# Designing a nanobody against 3-dehydroquinate dehydratase

The target is a bacterial 3-dehydroquinate dehydratase: MSLTVTVLNGPNLNRLGKRQPDVYGSTTLVDVEDMIRREADELGVELQFFQSNHEGELIDAVHAAADAGHAVIINPGGFTHTSVALRDALAEIHDGAGFVEVHISNVHAREAFRHHSFLSPIALGVIAGLGTYGYVAALRYLATIAHPSA

The starting nanobody, numbered sequentially like the target, is: QVQLVESGGGLVQAGGSLRLSCAASGNIPSFYRMGWYRQTPGSQRELVATILITGSSSAGNTNYVDSVKGRFTISGDNAKNTVYLQMSSLKPEDTAVYYCNLKNLFTSRGGSDEYWGQGTQVTVSS

The predicted pose of the binder on its target:
Amino acid sequence: MSLTVTVLNGPNLNRLGKRQPDVYGSTTLVDVEDMIRREADELGVELQFFQSNHEGELIDAVHAAADAGHAVIINPGGFTHTSVALRDALAEIHDGAGFVEVHISNVHAREAFRHHSFLSPIALGVIAGLGTYGYVAALRYLATIAHPSA
Amino acid sequence: QVQLVESGGGLVQAGGSLRLSCAASGNIPSFYRMGWYRQTPGSQRELVATILITGSSSAGNTNYVDSVKGRFTISGDNAKNTVYLQMSSLKPEDTAVYYCNLKNLFTSRGGSDEYWGQGTQVTVSS
Repeated sequence: MSLTVTVLNGPNLNRLGKRQPDVYGSTTLVDVEDMIRREADELGVELQFFQSNHEGELIDAVHAAADAGHAVIINPGGFTHTSVALRDALAEIHDGAGFVEVHISNVHAREAFRHHSFLSPIALGVIAGLGTYGYVAALRYLATIAHPSA
Repeated sequence: QVQLVESGGGLVQAGGSLRLSCAASGNIPSFYRMGWYRQTPGSQRELVATILITGSSSAGNTNYVDSVKGRFTISGDNAKNTVYLQMSSLKPEDTAVYYCNLKNLFTSRGGSDEYWGQGTQVTVSS
């Protein structure tokens, strides 16, 4: 049975590549998806992607991933710091295949309100400040724990 | 790869009721939106109602155009991959061809897939 990973991106990540290039670089969300697809192909991992600026849509996507038994990579955007509701939805992923929380920027080096995550206590791990490589690192980790002898 | 089959259209008197059905078959996605649109001659296709479907469970998240709120109800039977539009208190201005739509909300290789039915005529006589 092959591993399927659902990659979720929260608010404003549809603007990646144009917004604050000094903080996030010039790489677009499409560029990130293409990069992860190449890595997933090498690892034999199936991918699904969803991005939304709407909390409810992200919650619904999390539920769909949970029902399908998918592992999750999530960059929650600003909902990292505000959403108990998204955390509660991710509890079903935590109880299943698990999720990795990713941040492109080093949130700990930014405004104080970015230093706390509602999601991190139930994540498998948090990758912050490694740019878009954080998505690749998360994917490789999930592939590793799905196939421990590999 | 997804086929949509509509049924339940027809002729009804003003004030009456109809129930439209749309059955989906083929490679049904795990996270998708189904809905009903309608079109009169010379007009663009108008959204009527949508329902979000997450896996085998009905999500229940519905949306309606203002002109049908309180009169139309969209519902789903996820076991049958079917959505229904219960239309009540029908008015002559509800006369249109009604189209079923399905949109896959997850992407895998770019872009999401969107599918349409053939349409079913609803005619409301005065």

All structures and effects on binding are computed estimates that have not been tested experimentally.

## The loops facing the target's strands and helices

Problem 1. With the starting nanobody as the parent sequence, what does Ser57→Gly/Thr107→Leu, in CDR2 and CDR3, do?

Solution. The variant ranks lower and is dropped. In the parent, Thr107 hydrogen-bonds to the backbone of target Phe49, on a strand, while Ser57 has no lasting contact. Leucine lacks threonine's hydroxyl and glycine loosens a loop, but the variant cannot be placed reliably, so either could be responsible.

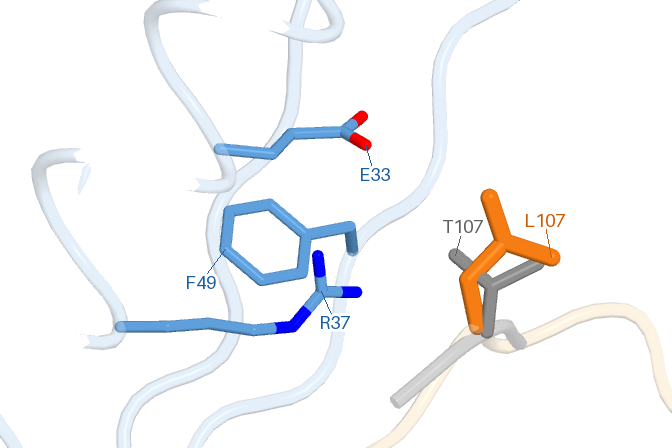
Thr107→Leu beside target Glu33, Arg37 and Phe49, with the old side chain gray, the new one orange and target residues blue. Dashes in these pictures mark polar contacts in a single prediction; the description keeps to bonds found in a majority of the models.

Problem 2. How does Phe106→Gly in CDR3 fare?

Solution. It scores far below the parent sequence. The Phe106 ring lies against target Thr6, Gln48 and Phe50 on the strands and Ala61 and Ala64 on a helix. With glycine, no dependable binding arrangement emerges, suggesting that the ring anchors the nanobody by covering this largely nonpolar patch.

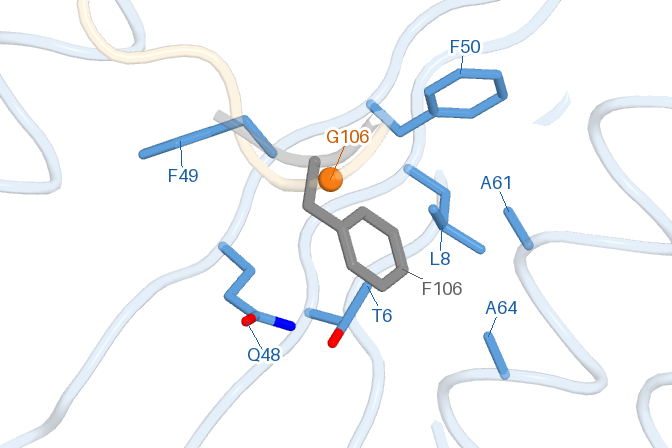
Phe106→Gly overlaid on the parent's pose, near target Thr6, Gln48, Phe50, Ala61 and Ala64.

Problem 3. What follows from Phe31→Asp/Gly110→Tyr, in CDR1 and CDR3?

Solution. The predicted effect is strongly negative. The parent's Phe31 covers target Phe50, Asp60, Ala61 and Ala64, whereas Gly110 only grazes target Arg37. The variant's position is uncertain. Replacing a ring with a negative charge near target Asp60 is a plausible cause, though the tyrosine may contribute.

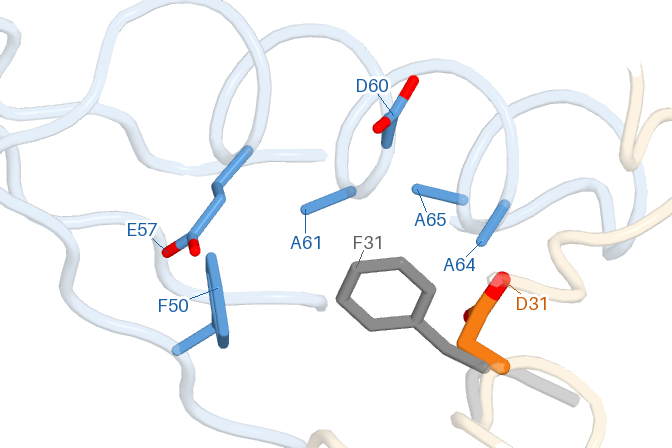
Phe31→Asp overlaid on the parent's pose, near target Phe50, Glu57, Asp60, Ala61 and Ala64.

Problem 4. What is the effect of Thr54→Leu in CDR2?

Solution. This mutation underperforms in silico. Thr54 rests against target Ala64, which might seem to invite a more hydrophobic neighbor, yet the leucine variant finds no clear placement. Shape may matter, since threonine branches next to the backbone and leucine farther out.

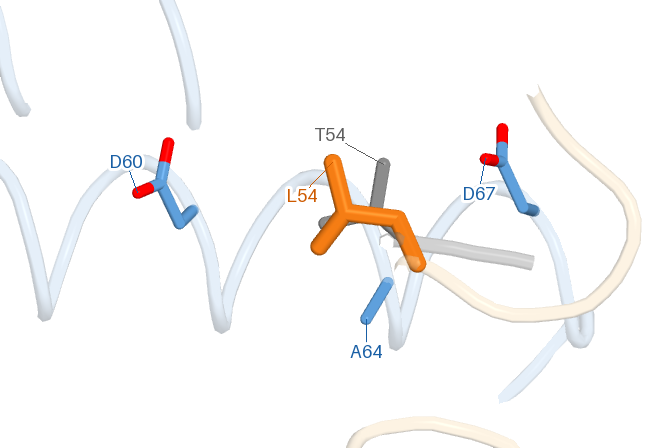
Thr54→Leu with target Asp60, Ala64 and Asp67.

## CDR3 near the target's Arg37 and Phe49

Problem 5. How does Ser58→Asp in CDR2 fare together with Ser108→Pro/Glu114→Asp in CDR3?

Solution. The combination ranks lower. Of the original residues, only Ser108 holds a steady contact, a backbone hydrogen bond to target Arg37. Proline restricts the backbone and might distort the loop, but the modeled complex is too uncertain to assign blame.

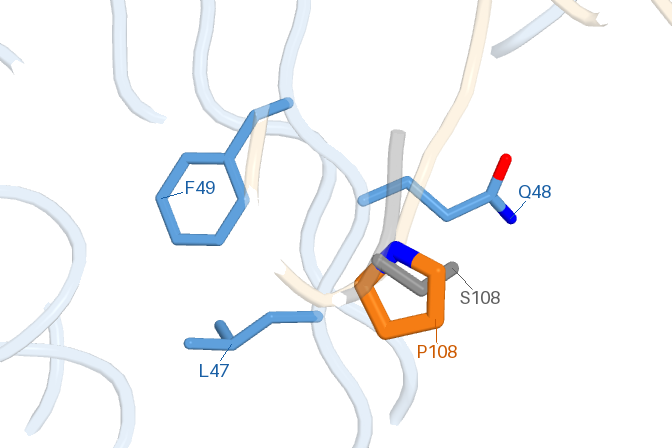
Ser108→Pro with target Leu47, Gln48 and Phe49.

Problem 6. What happens with Ser108→Leu alone?

Solution. It scores below the parent sequence. Leucine could in principle keep the backbone bond to target Arg37, yet the variant has no trustworthy pose. This single mutation suggests that a small, polar side chain suits position 108.

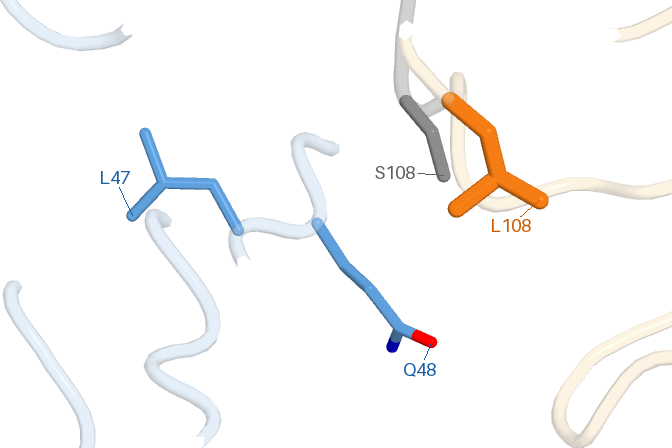
Ser108→Leu with target Leu47 and Gln48.

Problem 7. What does Leu105→Phe/Phe106→Trp/Ser108→Pro do to CDR3?

Solution. It underperforms badly in silico, leaving the parent sequence unchanged. Leu105 originally brushes target Phe49 and Phe50, next to the Phe106 anchor and the Ser108 backbone bond. The variant cannot be positioned with confidence. Larger rings and a stiffer backbone may spoil the fit, but their effects cannot be separated.

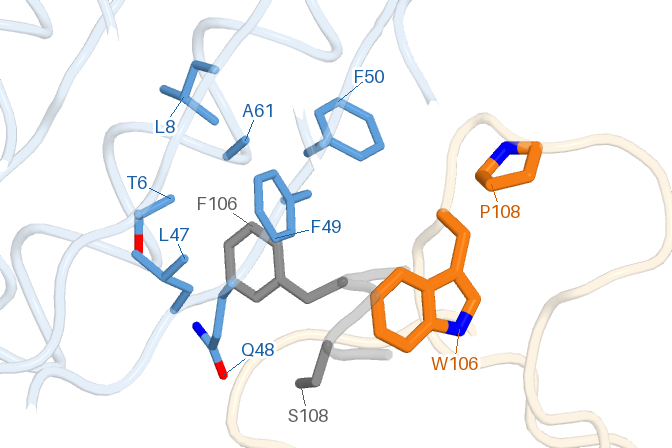
Phe106→Trp/Ser108→Pro overlaid on the parent's pose, near target Thr6, Leu47, Gln48, Phe50 and Ala61.

Problem 8. How does Arg109→Gly/Gly110→Leu, also in CDR3, compare?

Solution. It ranks about level, and the parent sequence is retained. Arg109 forms a salt bridge with target Asp41 but sits near the like-charged target Arg37. Glycine removes both attraction and repulsion, while Leu110 settles against Arg37, which Gly110 only skimmed. These changes may cancel, so the salt bridge appears dispensable in this setting.

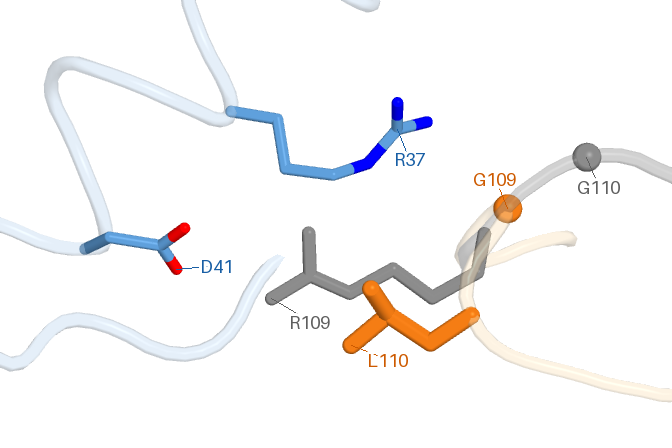
Arg109→Gly/Gly110→Leu with target Arg37 and Asp41.

Problem 9. What comes of Pro29→Gly/Thr107→Lys, in CDR1 and CDR3?

Solution. The pair outperforms the parent in silico and becomes the new parent sequence. Lys107 keeps the backbone-to-backbone hydrogen bond with target Phe49, lies against that residue and reaches target Glu33 on a helix to form a salt bridge. Its length and charge offer a likely explanation. Position 29 has no steady contact before or after, but an indirect contribution remains possible.

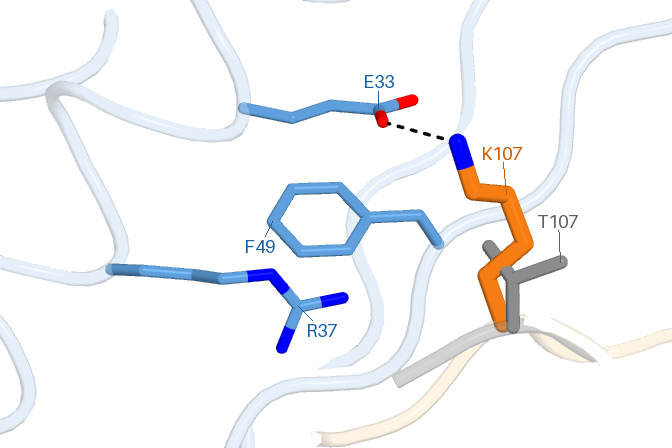
Thr107→Lys with target Glu33, Arg37 and Phe49.

## The target's Asp60–Asp67 helix and the adjoining strand

Problem 10. How does Tyr32→Lys/Thr54→Ile/Gly111→Arg, one mutation in each CDR, fare?

Solution. The predicted effect is positive, and all three are carried forward. In the parent, Thr54 only glances off target Asp60, whereas Ile54 nestles against target Asp60, His63 and Ala64. Isoleucine adds nonpolar surface while keeping threonine's branching, which may distinguish it from leucine. Position 32 stays out of steady contact, and Arg111 gains a light touch on target Gln48.

Elsewhere, the nanobody's Ser56 gains a backbone hydrogen bond to target Asp67 and Ser108 meets target Gln48, while Leu52 loses its hold on target Asp60 and Arg109 nears target Arg37. No mutation can be credited alone.

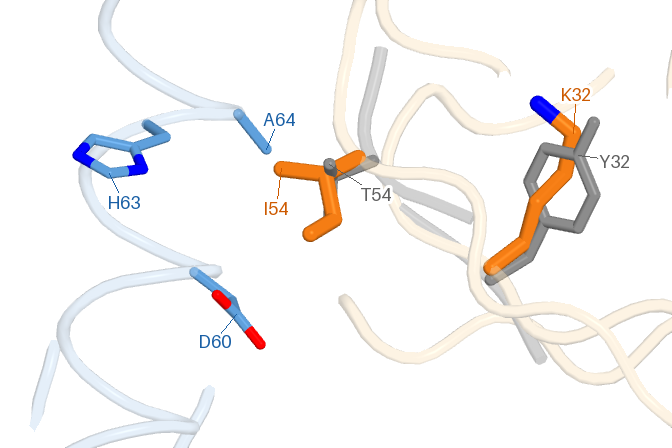
Thr54→Ile/Tyr32→Lys with target Asp60, His63 and Ala64.

Problem 11. What does Leu52→Ile in CDR2 do alongside Leu105→Phe/Arg109→Lys in CDR3?

Solution. The variant ranks lower and is set aside. Lys109 preserves the salt bridge to target Asp41 without the close approach to target Arg37, and Phe105 meets target Phe50 more fully than leucine does. However, position 52 loses its faint contact with target Asp60, and Ser108 leaves target Gln48. These mixed changes do not clearly explain the result.

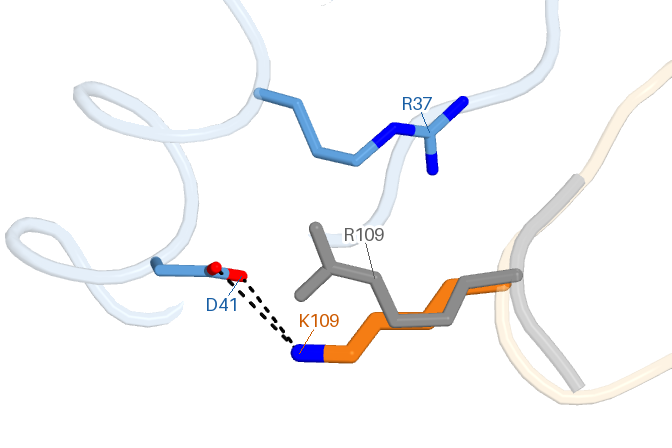
Arg109→Lys with target Arg37 and Asp41.

Problem 12. What is the effect of Lys107→Asn/Ser108→Val in CDR3?

Solution. It scores far below the parent sequence, and its placement is unreliable. Asparagine is short and neutral, so it cannot reproduce the salt bridge from Lys107 to target Glu33. Valine puts a branched, nonpolar group where Ser108 meets target Gln48. Both could hurt.

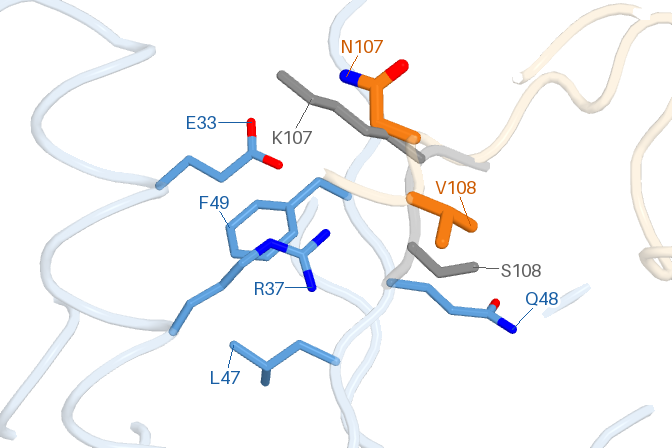
Lys107→Asn/Ser108→Val with target Glu33, Arg37, Leu47, Gln48 and Phe49.

Problem 13. How does Gly55→Ser in CDR2 compare?

Solution. It ranks higher and joins the parent sequence. Gly55 only skims target Ala64 and Asp67, but serine sits against Asp67 and hydrogen-bonds to it. The nanobody's Ser56 gives up its own bonds to that aspartate, while Leu52 returns to target Asp60. The gain belongs to this one mutation, probably because a small hydroxyl suits the carboxylate and reseats the loop.

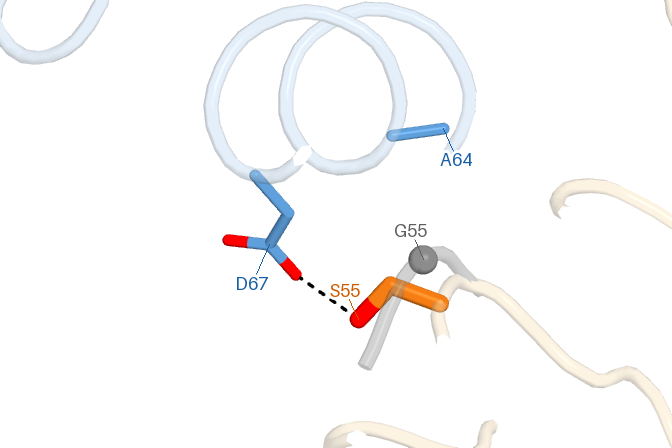
Gly55→Ser with target Ala64 and Asp67.

## Around the target's Phe50, Ala61 and Ala64

Problem 14. What follows from Phe106→Tyr/Arg109→Gln in CDR3?

Solution. The predicted effect is negative, so neither is kept. Tyr106 retains most of phenylalanine's contacts but trades close packing with target Ala61 for hydrogen bonds to the backbone of target Ala61 and Ala65. Gln109 leans on target Arg37 and loses the bridge to target Asp41. Burying a hydroxyl may cost more than its bonds repay, although the lost charge could also matter.

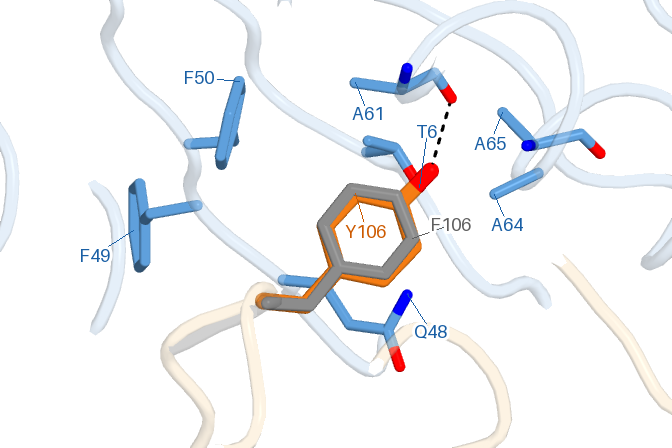
Phe106→Tyr with target Thr6, Gln48, Phe50, Ala61, Ala64 and Ala65.

Problem 15. How does Phe31→Leu/Arg109→Met, in CDR1 and CDR3, fare?

Solution. It ranks far lower. Leu31 still touches target Ala61 and Ala64 but no longer reaches target Phe50 or Asp60. Met109 exchanges the salt bridge with target Asp41 for contact with target Arg37. Since trial 8 tolerates losing that bridge, the missing ring is the likelier cause, though it is not isolated.

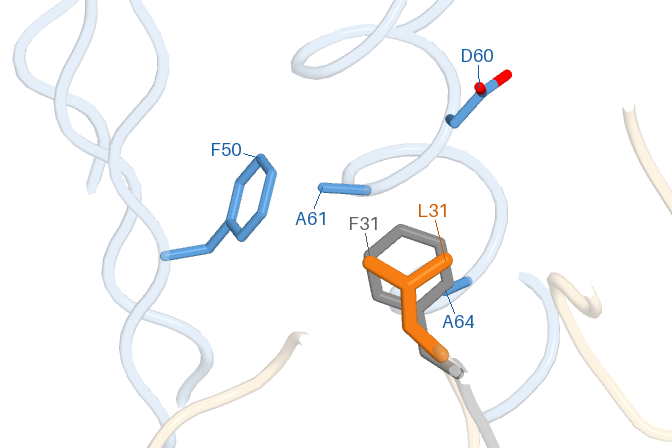
Phe31→Leu with target Phe50, Asp60, Ala61 and Ala64.

Problem 16. What does Ser55→Gly/Ser108→Pro, in CDR2 and CDR3, do?

Solution. The pair underperforms by a wide margin in silico. Gly55 loses the hydrogen bond to target Asp67, which the Ser56 backbone takes up, and Pro108 leaves target Gln48. The nanobody's Leu52 and Lys107 also lose packing against target Asp60 and Phe49, respectively. Undoing trial 13 probably explains part of the drop, and proline may add to it.

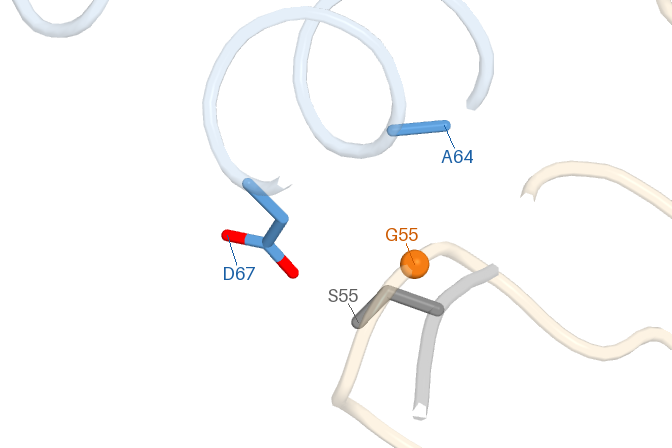
Ser55→Gly with target Ala64 and Asp67.

Problem 17. What happens with Phe31→Leu/Ser55→Ala, in CDR1 and CDR2?

Solution. The predicted effect is strongly negative. Leu31 touches target Asp60 and Ala61 but misses target Phe50 and Ala64, and alanine has no hydroxyl to offer target Asp67. Ile54 also slips from target His63, while Arg109 gains contact with target Arg37. Both leucine-31 variants lose Phe50, suggesting that the ring's reach matters.

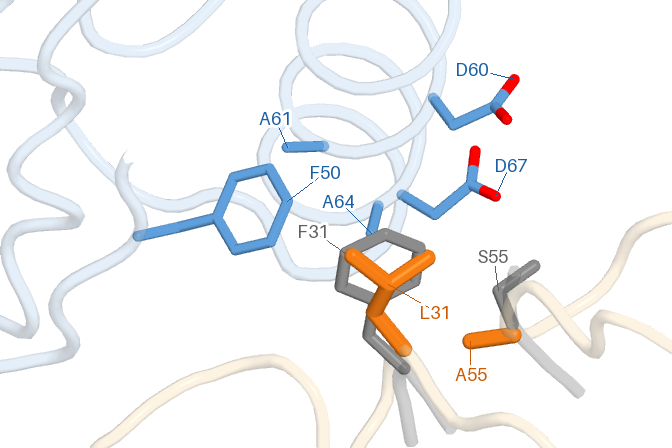
Phe31→Leu/Ser55→Ala with target Phe50, Asp60, Ala61, Ala64 and Asp67.

Problem 18. How does Ile54→Tyr/Arg109→Leu, in CDR2 and CDR3, compare?

Solution. It scores far below the parent sequence and is discarded. Tyr54 keeps isoleucine's contacts with target His63 and Ala64 and adds a hydrogen bond to His63. Leu109 loses the bridge to target Asp41 and finds no replacement. The ring may be too bulky, but the contacts alone do not account for so large a drop.

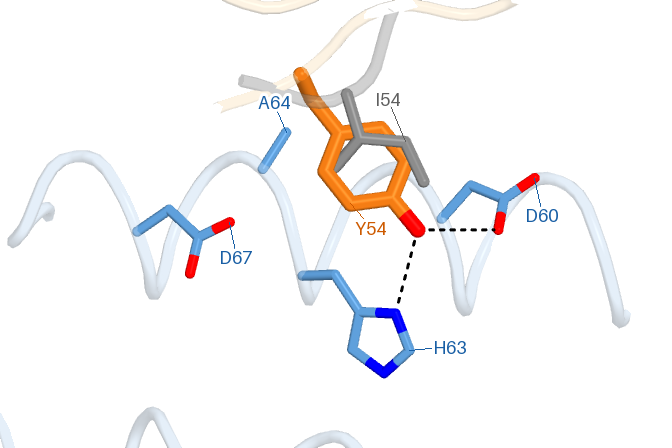
Ile54→Tyr with target Asp60, His63, Ala64 and Asp67.

## What this target wants from a binder

The best design comes from trial 13 and carries Pro29→Gly/Tyr32→Lys/Thr54→Ile/Gly55→Ser/Thr107→Lys/Gly111→Arg. It ranks far above the starting nanobody, and its interface is predicted with confidence.

Its sequence is: QVQLVESGGGLVQAGGSLRLSCAASGNIGSFKRMGWYRQTPGSQRELVATILIISSSSAGNTNYVDSVKGRFTISGDNAKNTVYLQMSSLKPEDTAVYYCNLKNLFKSRGRSDEYWGQGTQVTVSS

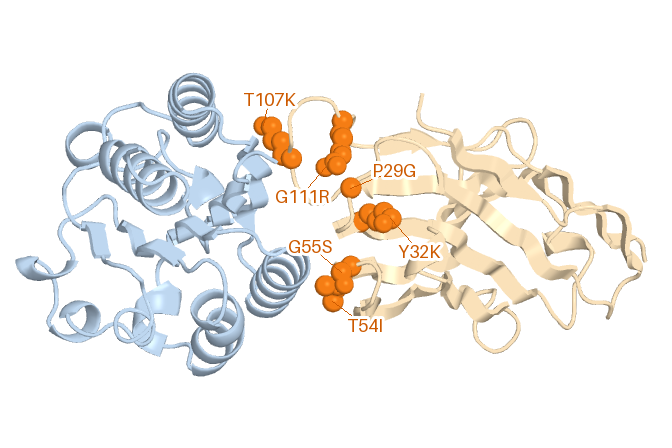
The final complex, with the target pale blue, the nanobody pale orange and side chains that differ from the start as orange spheres.

The predictions favor phenylalanine at nanobody positions 31 and 106, covering target Phe50, Ala61 and Ala64. Every variant replacing either ring ranks lower, though only Phe106→Gly is tried alone.

Along the target's Asp60–Asp67 helix, they favor Leu52 beside Asp60, a compact, branched isoleucine at 54 against His63 and Ala64, and serine at 55 bonding to Asp67. In CDR3, they favor Lys107, which pairs with the target's Phe49 backbone and reaches Glu33, followed by a small, polar Ser108 beside target Gln48. Arg109 supplies a salt bridge to target Asp41, although one variant does about as well without it.

The predictions argue against shrinking the aromatic anchors, putting leucine or tyrosine at 54, removing the hydroxyl at 55, and placing proline or larger nonpolar residues at 108, with the caution that many of these changes appear only in combination.